# Designing a nanobody against an Imm63 family immunity protein

The target is an Imm63 family immunity protein from an unclassified Fictibacillus.

Target sequence: MDKESLESIKKVVDHYAKLINVHTYHLTYGFSKDFAIPHIEVDETGYHYAIVERGVELKRLTTTDLNELLFAIFDGITYETALKYEVENRVENQDSRIISFKKQEELLGVINEKWRMKQELYHKEILKRSPYKRRTGNEGIS

Starting nanobody, numbered sequentially along its chain: EVQLVESGGGVVQPGGSLRLSCVASRILFYLSYLAWYRQTPGNQRDWLATIMRFGTTDYADSVKGRFTVSRDNAKNTVYLQMNSLRPEDTALYYCRDEYYGYWGQGTLVTVSS

The predicted pose of the binder on its target:
Amino acid sequence: MDKESLESIKKVVDHYAKLINVHTYHLTYGFSKDFAIPHIEVDETGYHYAIVERGVELKRLTTTDLNELLFAIFDGITYETALKYEVENRVENQDSRIISFKKQEELLGVINEKWRMKQELYHKEILKRSPYKRRTGNEGIS
Amino acid sequence: EVQLVESGGGVVQPGGSLRLSCVASRILFYLSYLAWYRQTPGNQRDWLATIMRFGTTDYADSVKGRFTVSRDNAKNTVYLQMNSLRPEDTALYYCRDEYYGYWGQGTLVTVSS
Repeated sequence: MDKESLESIKKVVDHYAKLINVHTYHLTYGFSKDFAIPHIEVDETGYHYAIVERGVELKRLTTTDLNELLFAIFDGITYETALKYEVENRVENQDSRIISFKKQEELLGVINEKWRMKQELYHKEILKRSPYKRRTGNEGIS
Repeated sequence: EVQLVESGGGVVQPGGSLRLSCVASRILFYLSYLAWYRQTPGNQRDWLATIMRFGTTDYADSVKGRFTVSRDNAKNTVYLQMNSLRPEDTALYYCRDEYYGYWGQGTLVTVSS
């Protein structure tokens, strides 16, 4: 019976969010706001990270490992933050993922170096299937 | 394996409207960041609009106020509502998954009298 309360989880999340200077306005504890906003539940089966839109559950992660819960939360937060960062720092004719993948990895690494390494490995797997390509205005570019 | 299919293109008079759709398959966790681009012959693909999984949107200056992007995550679909169309909006319109880097095949929009 060593599960953390919603209040304790919120304190940890707020602390980590400050480390990377991000807001957590799109995360709720104990209830769903719908609209694809993630929320956290804790019950006898463990921690839950869930996303609901128009009454349909799009995702539910259930775990007894607080670190897995926290990673799911910050994977989502840093993903969105990194994509906003890429748009603001866009390099013409460059694959957007060069900036966004690096930024997400850096943000996660500020919180937890193992999280950075995990995401870096996942990004490498993505790139094996979809290597970087220049963004171009010409159909003939591969 | 991600697949993106655009639809809704066609021929329309100046001042008219069209609604484009982009249906994504096999990318449930990738629905968070989809974008619309367009391309005219001999030019680079130009970014038009982005929508994030929580509904945050951003637009290129050239289309702000005329184009609206929206999403329905339960249907894996992103929409581009295009109003007050101009001949300069004639282009091949693409949907892109900004995380995995996949493009759709495009849908042609022609604005002419």

Every structure and effect on binding described here is computed, not measured.

## M52Q and E98W

What do M52Q in CDR2 and E98W in CDR3 do? They are predicted to impair binding greatly, so the starting design remains the baseline. Originally, M52 rests against target E80 and K84, and E98 hydrogen-bonds to target S96. The mutant cannot be placed reliably, leaving the cause unclear.

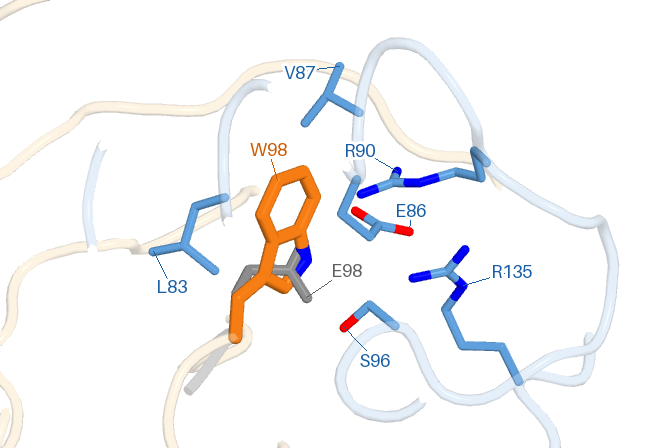
E98W overlaid on the earlier pose, old side chain gray and new orange, with target L83, E86, V87, R90, S96 and R135 in blue. Here and below, any dashes link polar atoms that lie close in one sampled model; the text follows the consensus of the predictions, so the two can differ.

## F54Y and R96P

How about F54Y in CDR2 with R96P in CDR3? This pair is predicted to improve binding and becomes the baseline. Of F54's target partners, H26, A36, I37, P38 and E80, tyrosine keeps only H26. Proline gives up a salt bridge to target D95 but removes a positive charge near target R97 and R135. That relief may help, though the pose also shifts.

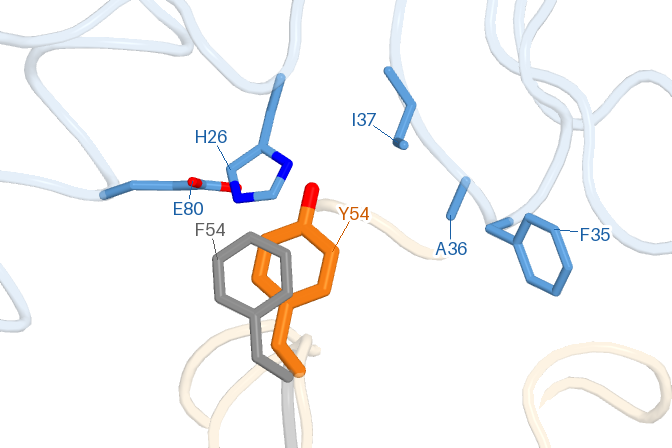
F54Y, with the old binder overlaid on the new pose, near target H26, A36 and E80.

## R26K and Y100V

What follows from R26K in CDR1 and Y100V in CDR3? Predicted binding is severely impaired, and both are discarded. R26 only grazes target L58, whereas Y100 lies against target Y79, Y122 and I126. Valine is thus the likelier culprit, but no trustworthy pose supports that inference.

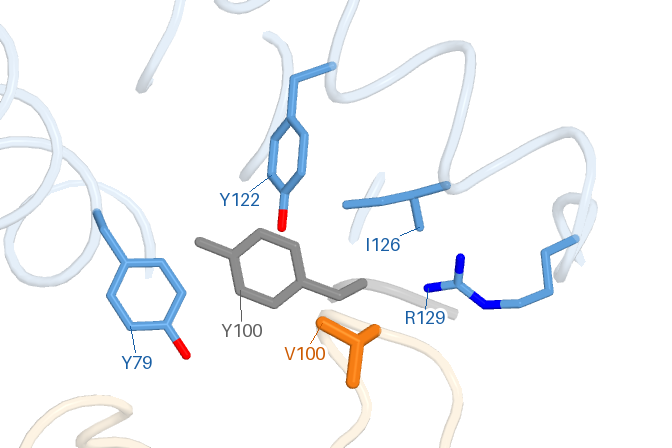
Y100V beside target Y79, Y122, I126 and R129.

## Y30V and M52L

How do Y30V in CDR1 and M52L in CDR2 fare? They improve predicted binding and are carried forward. Y30 has no stable partner, while valine nestles against target A36, E53 and L58 in a shifted pose. Leucine loses methionine's contact with target K84, so valine's compact fit seems the likelier contributor.

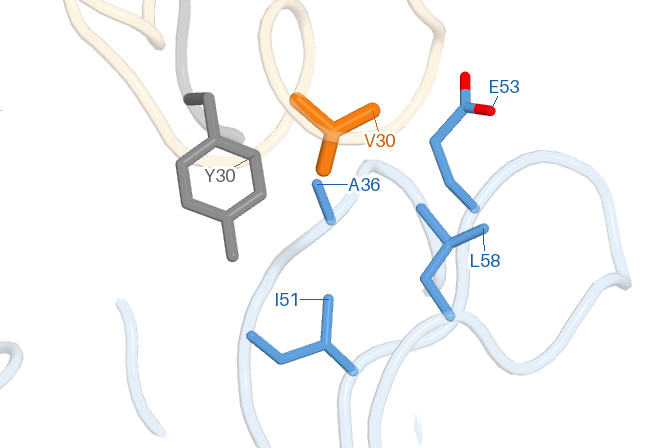
Y30V, with the old binder overlaid on the new pose, near target A36, I51, E53 and L58.

## L31Y and Y100W

What if CDR1 takes L31Y and CDR3 takes Y100W? Binding is predicted to be impaired, so the baseline stands. Y31 trades leucine's hydrophobic contact with target I51 for hydrogen bonds to target K59 and Y79. W100 keeps target Y122 and I126 but loses Y79. These larger side chains may fit less snugly.

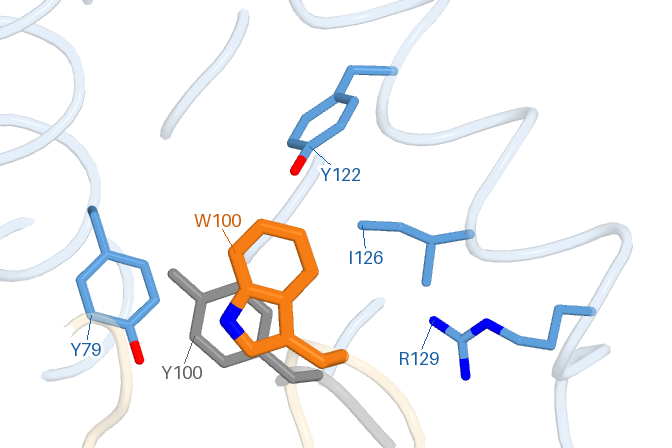
Y100W beside target Y79, Y122, I126 and R129.

## D58A and P96R

Where do D58A in CDR2 and the CDR3 reversion P96R lead? The mutant is predicted to improve binding and is adopted. The pose shifts, and arginine regains its salt bridge to target D95 and hydrogen bond to target S96, despite nearby R97. Position 58 still touches target V87, a nonpolar neighbor that plausibly prefers alanine to charged aspartate.

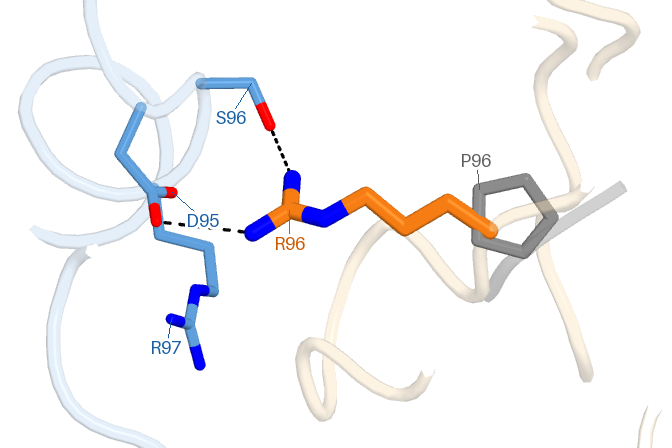
P96R with target D95, S96 and R97.

## Y100N and G101T

What about the adjacent CDR3 replacements Y100N and G101T? They sharply impair predicted binding and are dropped. Y100 touches target I126 and hydrogen-bonds to target R97, Y122 and S130; asparagine merely brushes target R129. Threonine, like glycine, bonds to target S130, but binder R96 loses its salt bridge, suggesting a wider disturbance of the loop.

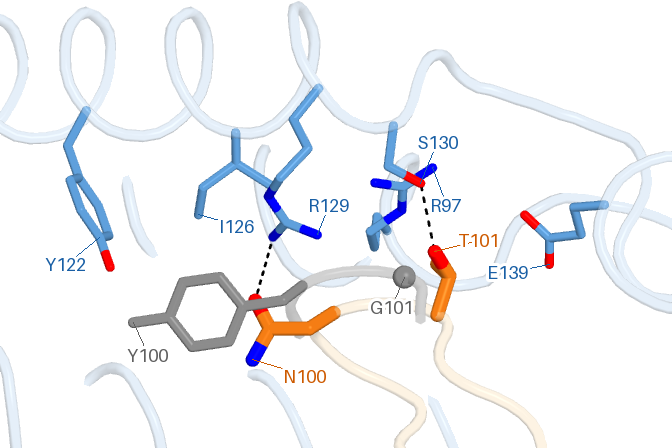
Y100N and G101T near target R97, Y122, I126, R129 and S130.

## Y33A and Y54S

What happens with Y33A in CDR1 and Y54S in CDR2? The pair is predicted to impair binding, leaving the baseline unchanged. Alanine retains target L83 but loses Y79 and E80. Serine only skims target E80 and K84, where tyrosine leans on H26 and E80. Lost ring packing may explain the result and the accompanying pose shift.

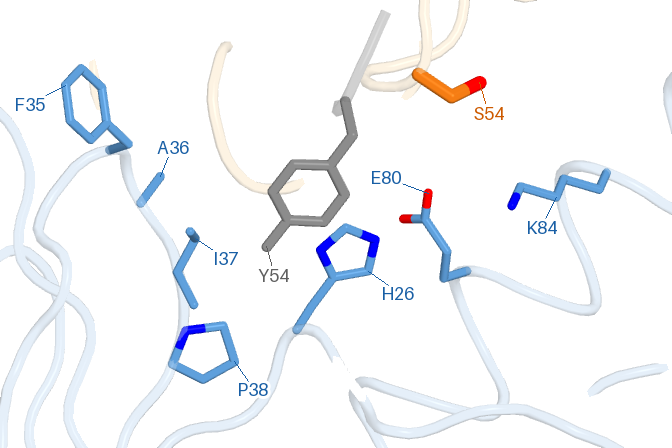
Y54S near target H26, A36, E80 and K84.

## R96K and Y99M

How does CDR3 respond to R96K and Y99M? Modelled binding is impaired, and neither stays. Lysine keeps the charge but loses arginine's salt bridge to target D95. Methionine still meets target Y79, F101 and I126, but lacks tyrosine's hydrogen bonds to target Q119 and H123. Either loss could matter.

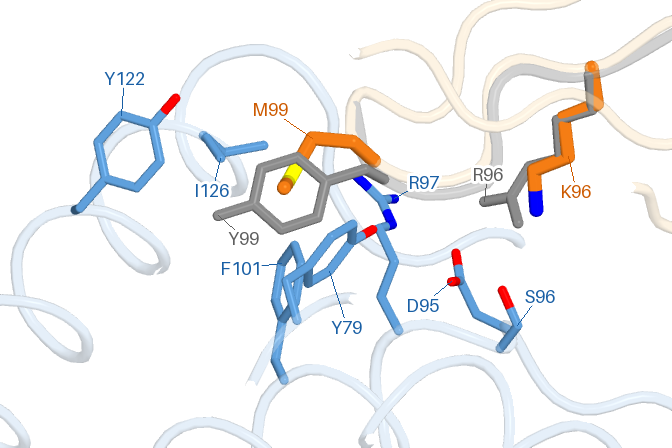
R96K and Y99M among target Y79, D95, S96, F101 and I126.

## Y54W and Y100G

What comes of Y54W in CDR2 with Y100G in CDR3? Predicted binding is essentially unchanged, so the baseline holds. Tryptophan keeps target H26, adds I37 and hydrogen-bonds to E80. Glycine loses the ring's contacts but preserves backbone hydrogen bonds to target R97 and S130. Perhaps those bonds matter most, or gains and losses cancel.

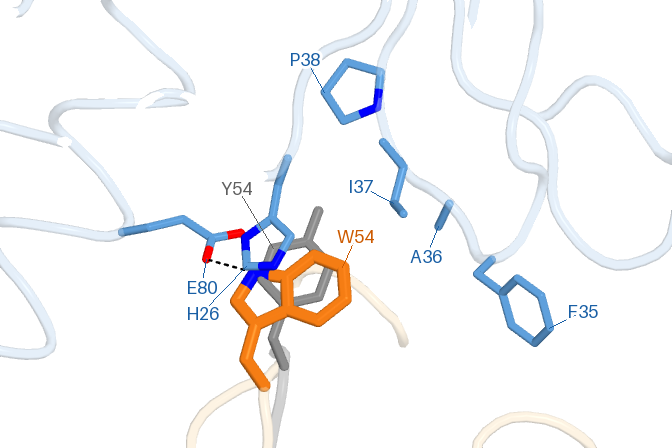
Y54W near target H26, I37 and E80.

## R53L and E98S

What is the effect of R53L in CDR2 and E98S in CDR3? They are predicted to impair binding heavily and are rejected. Leucine cannot replace arginine's hydrogen bond to the backbone of target A36. Serine forfeits glutamate's salt bridge to target R90 and hydrogen bond to target S96. CDR1 contacts also disappear, so blame is hard to assign.

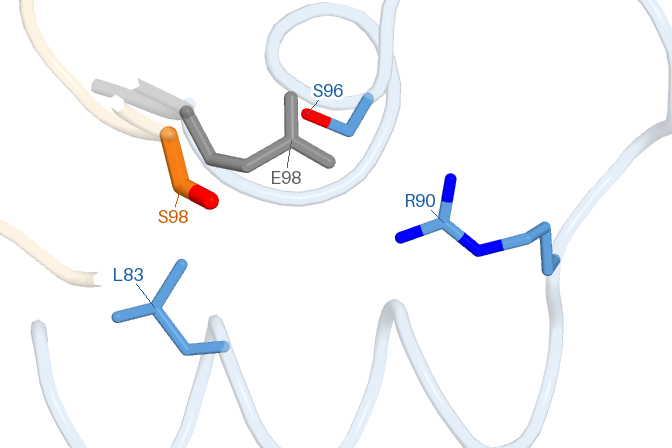
E98S beside target L83, R90 and S96.

## R96F and G101F

What if CDR3 receives R96F and G101F? This mutant impairs predicted binding and is set aside. Binder F96 loses arginine's bonds to target D95 and S96. Binder F101 reaches target D95, R97 and K133 but loses glycine's backbone bond to target S130, and the pose moves. Nonpolar rings may suit this polar patch poorly.

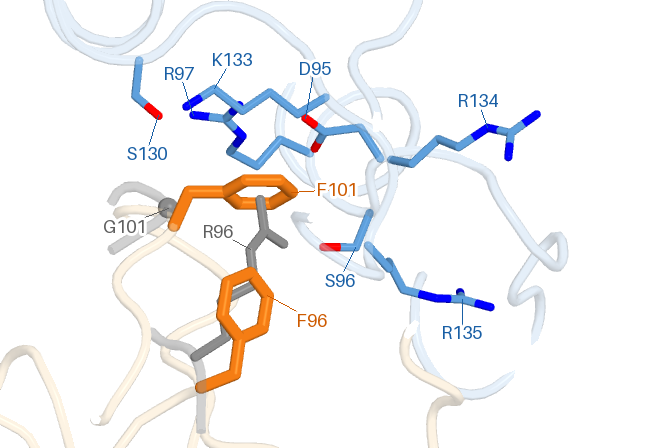
R96F and G101F near target D95, S96, R97, S130 and K133.

## Y33A and E98L

How does Y33A in CDR1 behave alongside E98L in CDR3? Together they are predicted to improve binding, and both join the baseline. Alanine again keeps only target L83. Leucine surrenders glutamate's bonds to target R90 and S96, and just grazes target Y79, S96 and R97. These losses do not explain the gain, but the result points toward Y54S and R53L as the likelier liabilities in the earlier pairings.

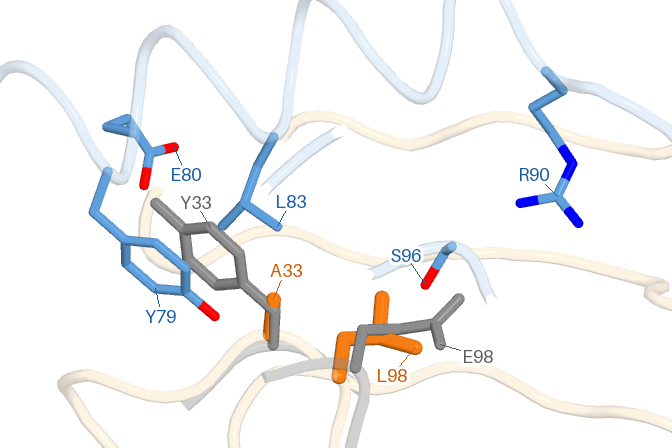
Y33A and E98L among target Y79, E80, L83, R90 and S96.

## S32L and Y54S

What do S32L in CDR1 and Y54S in CDR2 bring? Binding is predicted to be impaired, so neither is kept. Position 32 has no lasting contact either way. S54 hydrogen-bonds to target E80 but loses tyrosine's hold on target H26 and the A36 backbone. Binder V30 and L31 also lose contacts, suggesting that the ring helps seat CDR1.

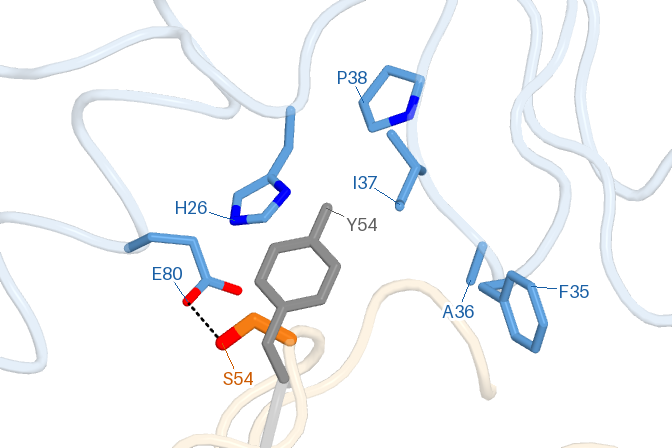
Y54S beside target H26, A36 and E80.

## Y54S and T56D

And if Y54S is paired with T56D within CDR2? The replacements greatly impair predicted binding, and the baseline remains. Where T56 has no stable partner, aspartate forms a salt bridge to target K84. Yet serine again trades target H26 and A36 for E80, the pose shifts, and CDR1 contacts slip. A new salt bridge need not mean a better interface.

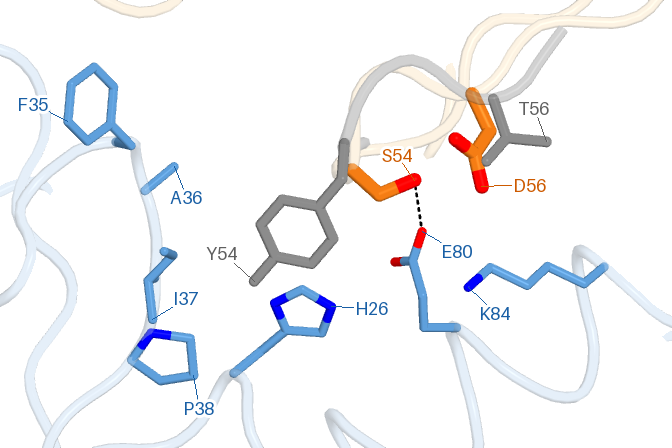
Y54S and T56D near target H26, A36, E80 and K84.

## What the target wants from a binder

The best design carries Y30V, Y33A, M52L, F54Y, D58A and E98L, which together are predicted to improve binding greatly over the start.

Final sequence: EVQLVESGGGVVQPGGSLRLSCVASRILFVLSALAWYRQTPGNQRDWLATILRYGTTAYADSVKGRFTVSRDNAKNTVYLQMNSLRPEDTALYYCRDLYYGYWGQGTLVTVSS

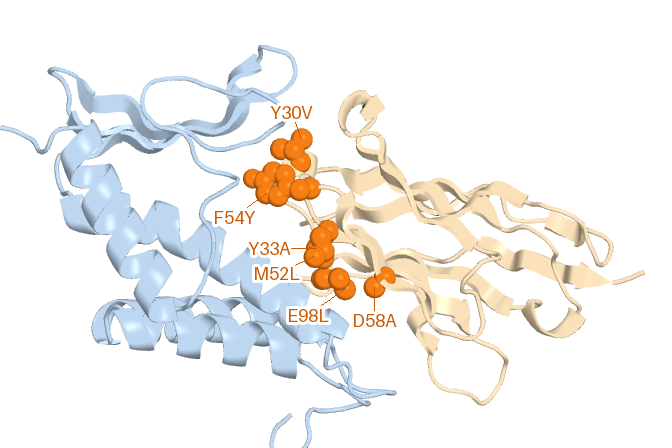
The final complex, target pale blue and binder pale orange, with changed side chains as orange spheres.

Because replacements come in pairs, individual preferences are inferred. In CDR3, the predictions favor arginine at 96 facing target D95, and tyrosine at 99 against the target's helical residues Y79, F101, H123 and I126. They also favor backbone hydrogen bonds from binder Y100 and G101 to the target's R97 and S130 patch.

In CDR1, they favor aliphatic side chains: V30 against target A36, E53 and L58, and L31 against target I51. In CDR2, they favor R53 bonding to the backbone of target A36, an aromatic ring at 54 against target H26, and alanine at 58 beside target V87.

The predictions disfavor mutants with serine at 54, larger residues at 101, or new contacts gained at the expense of CDR1's packing.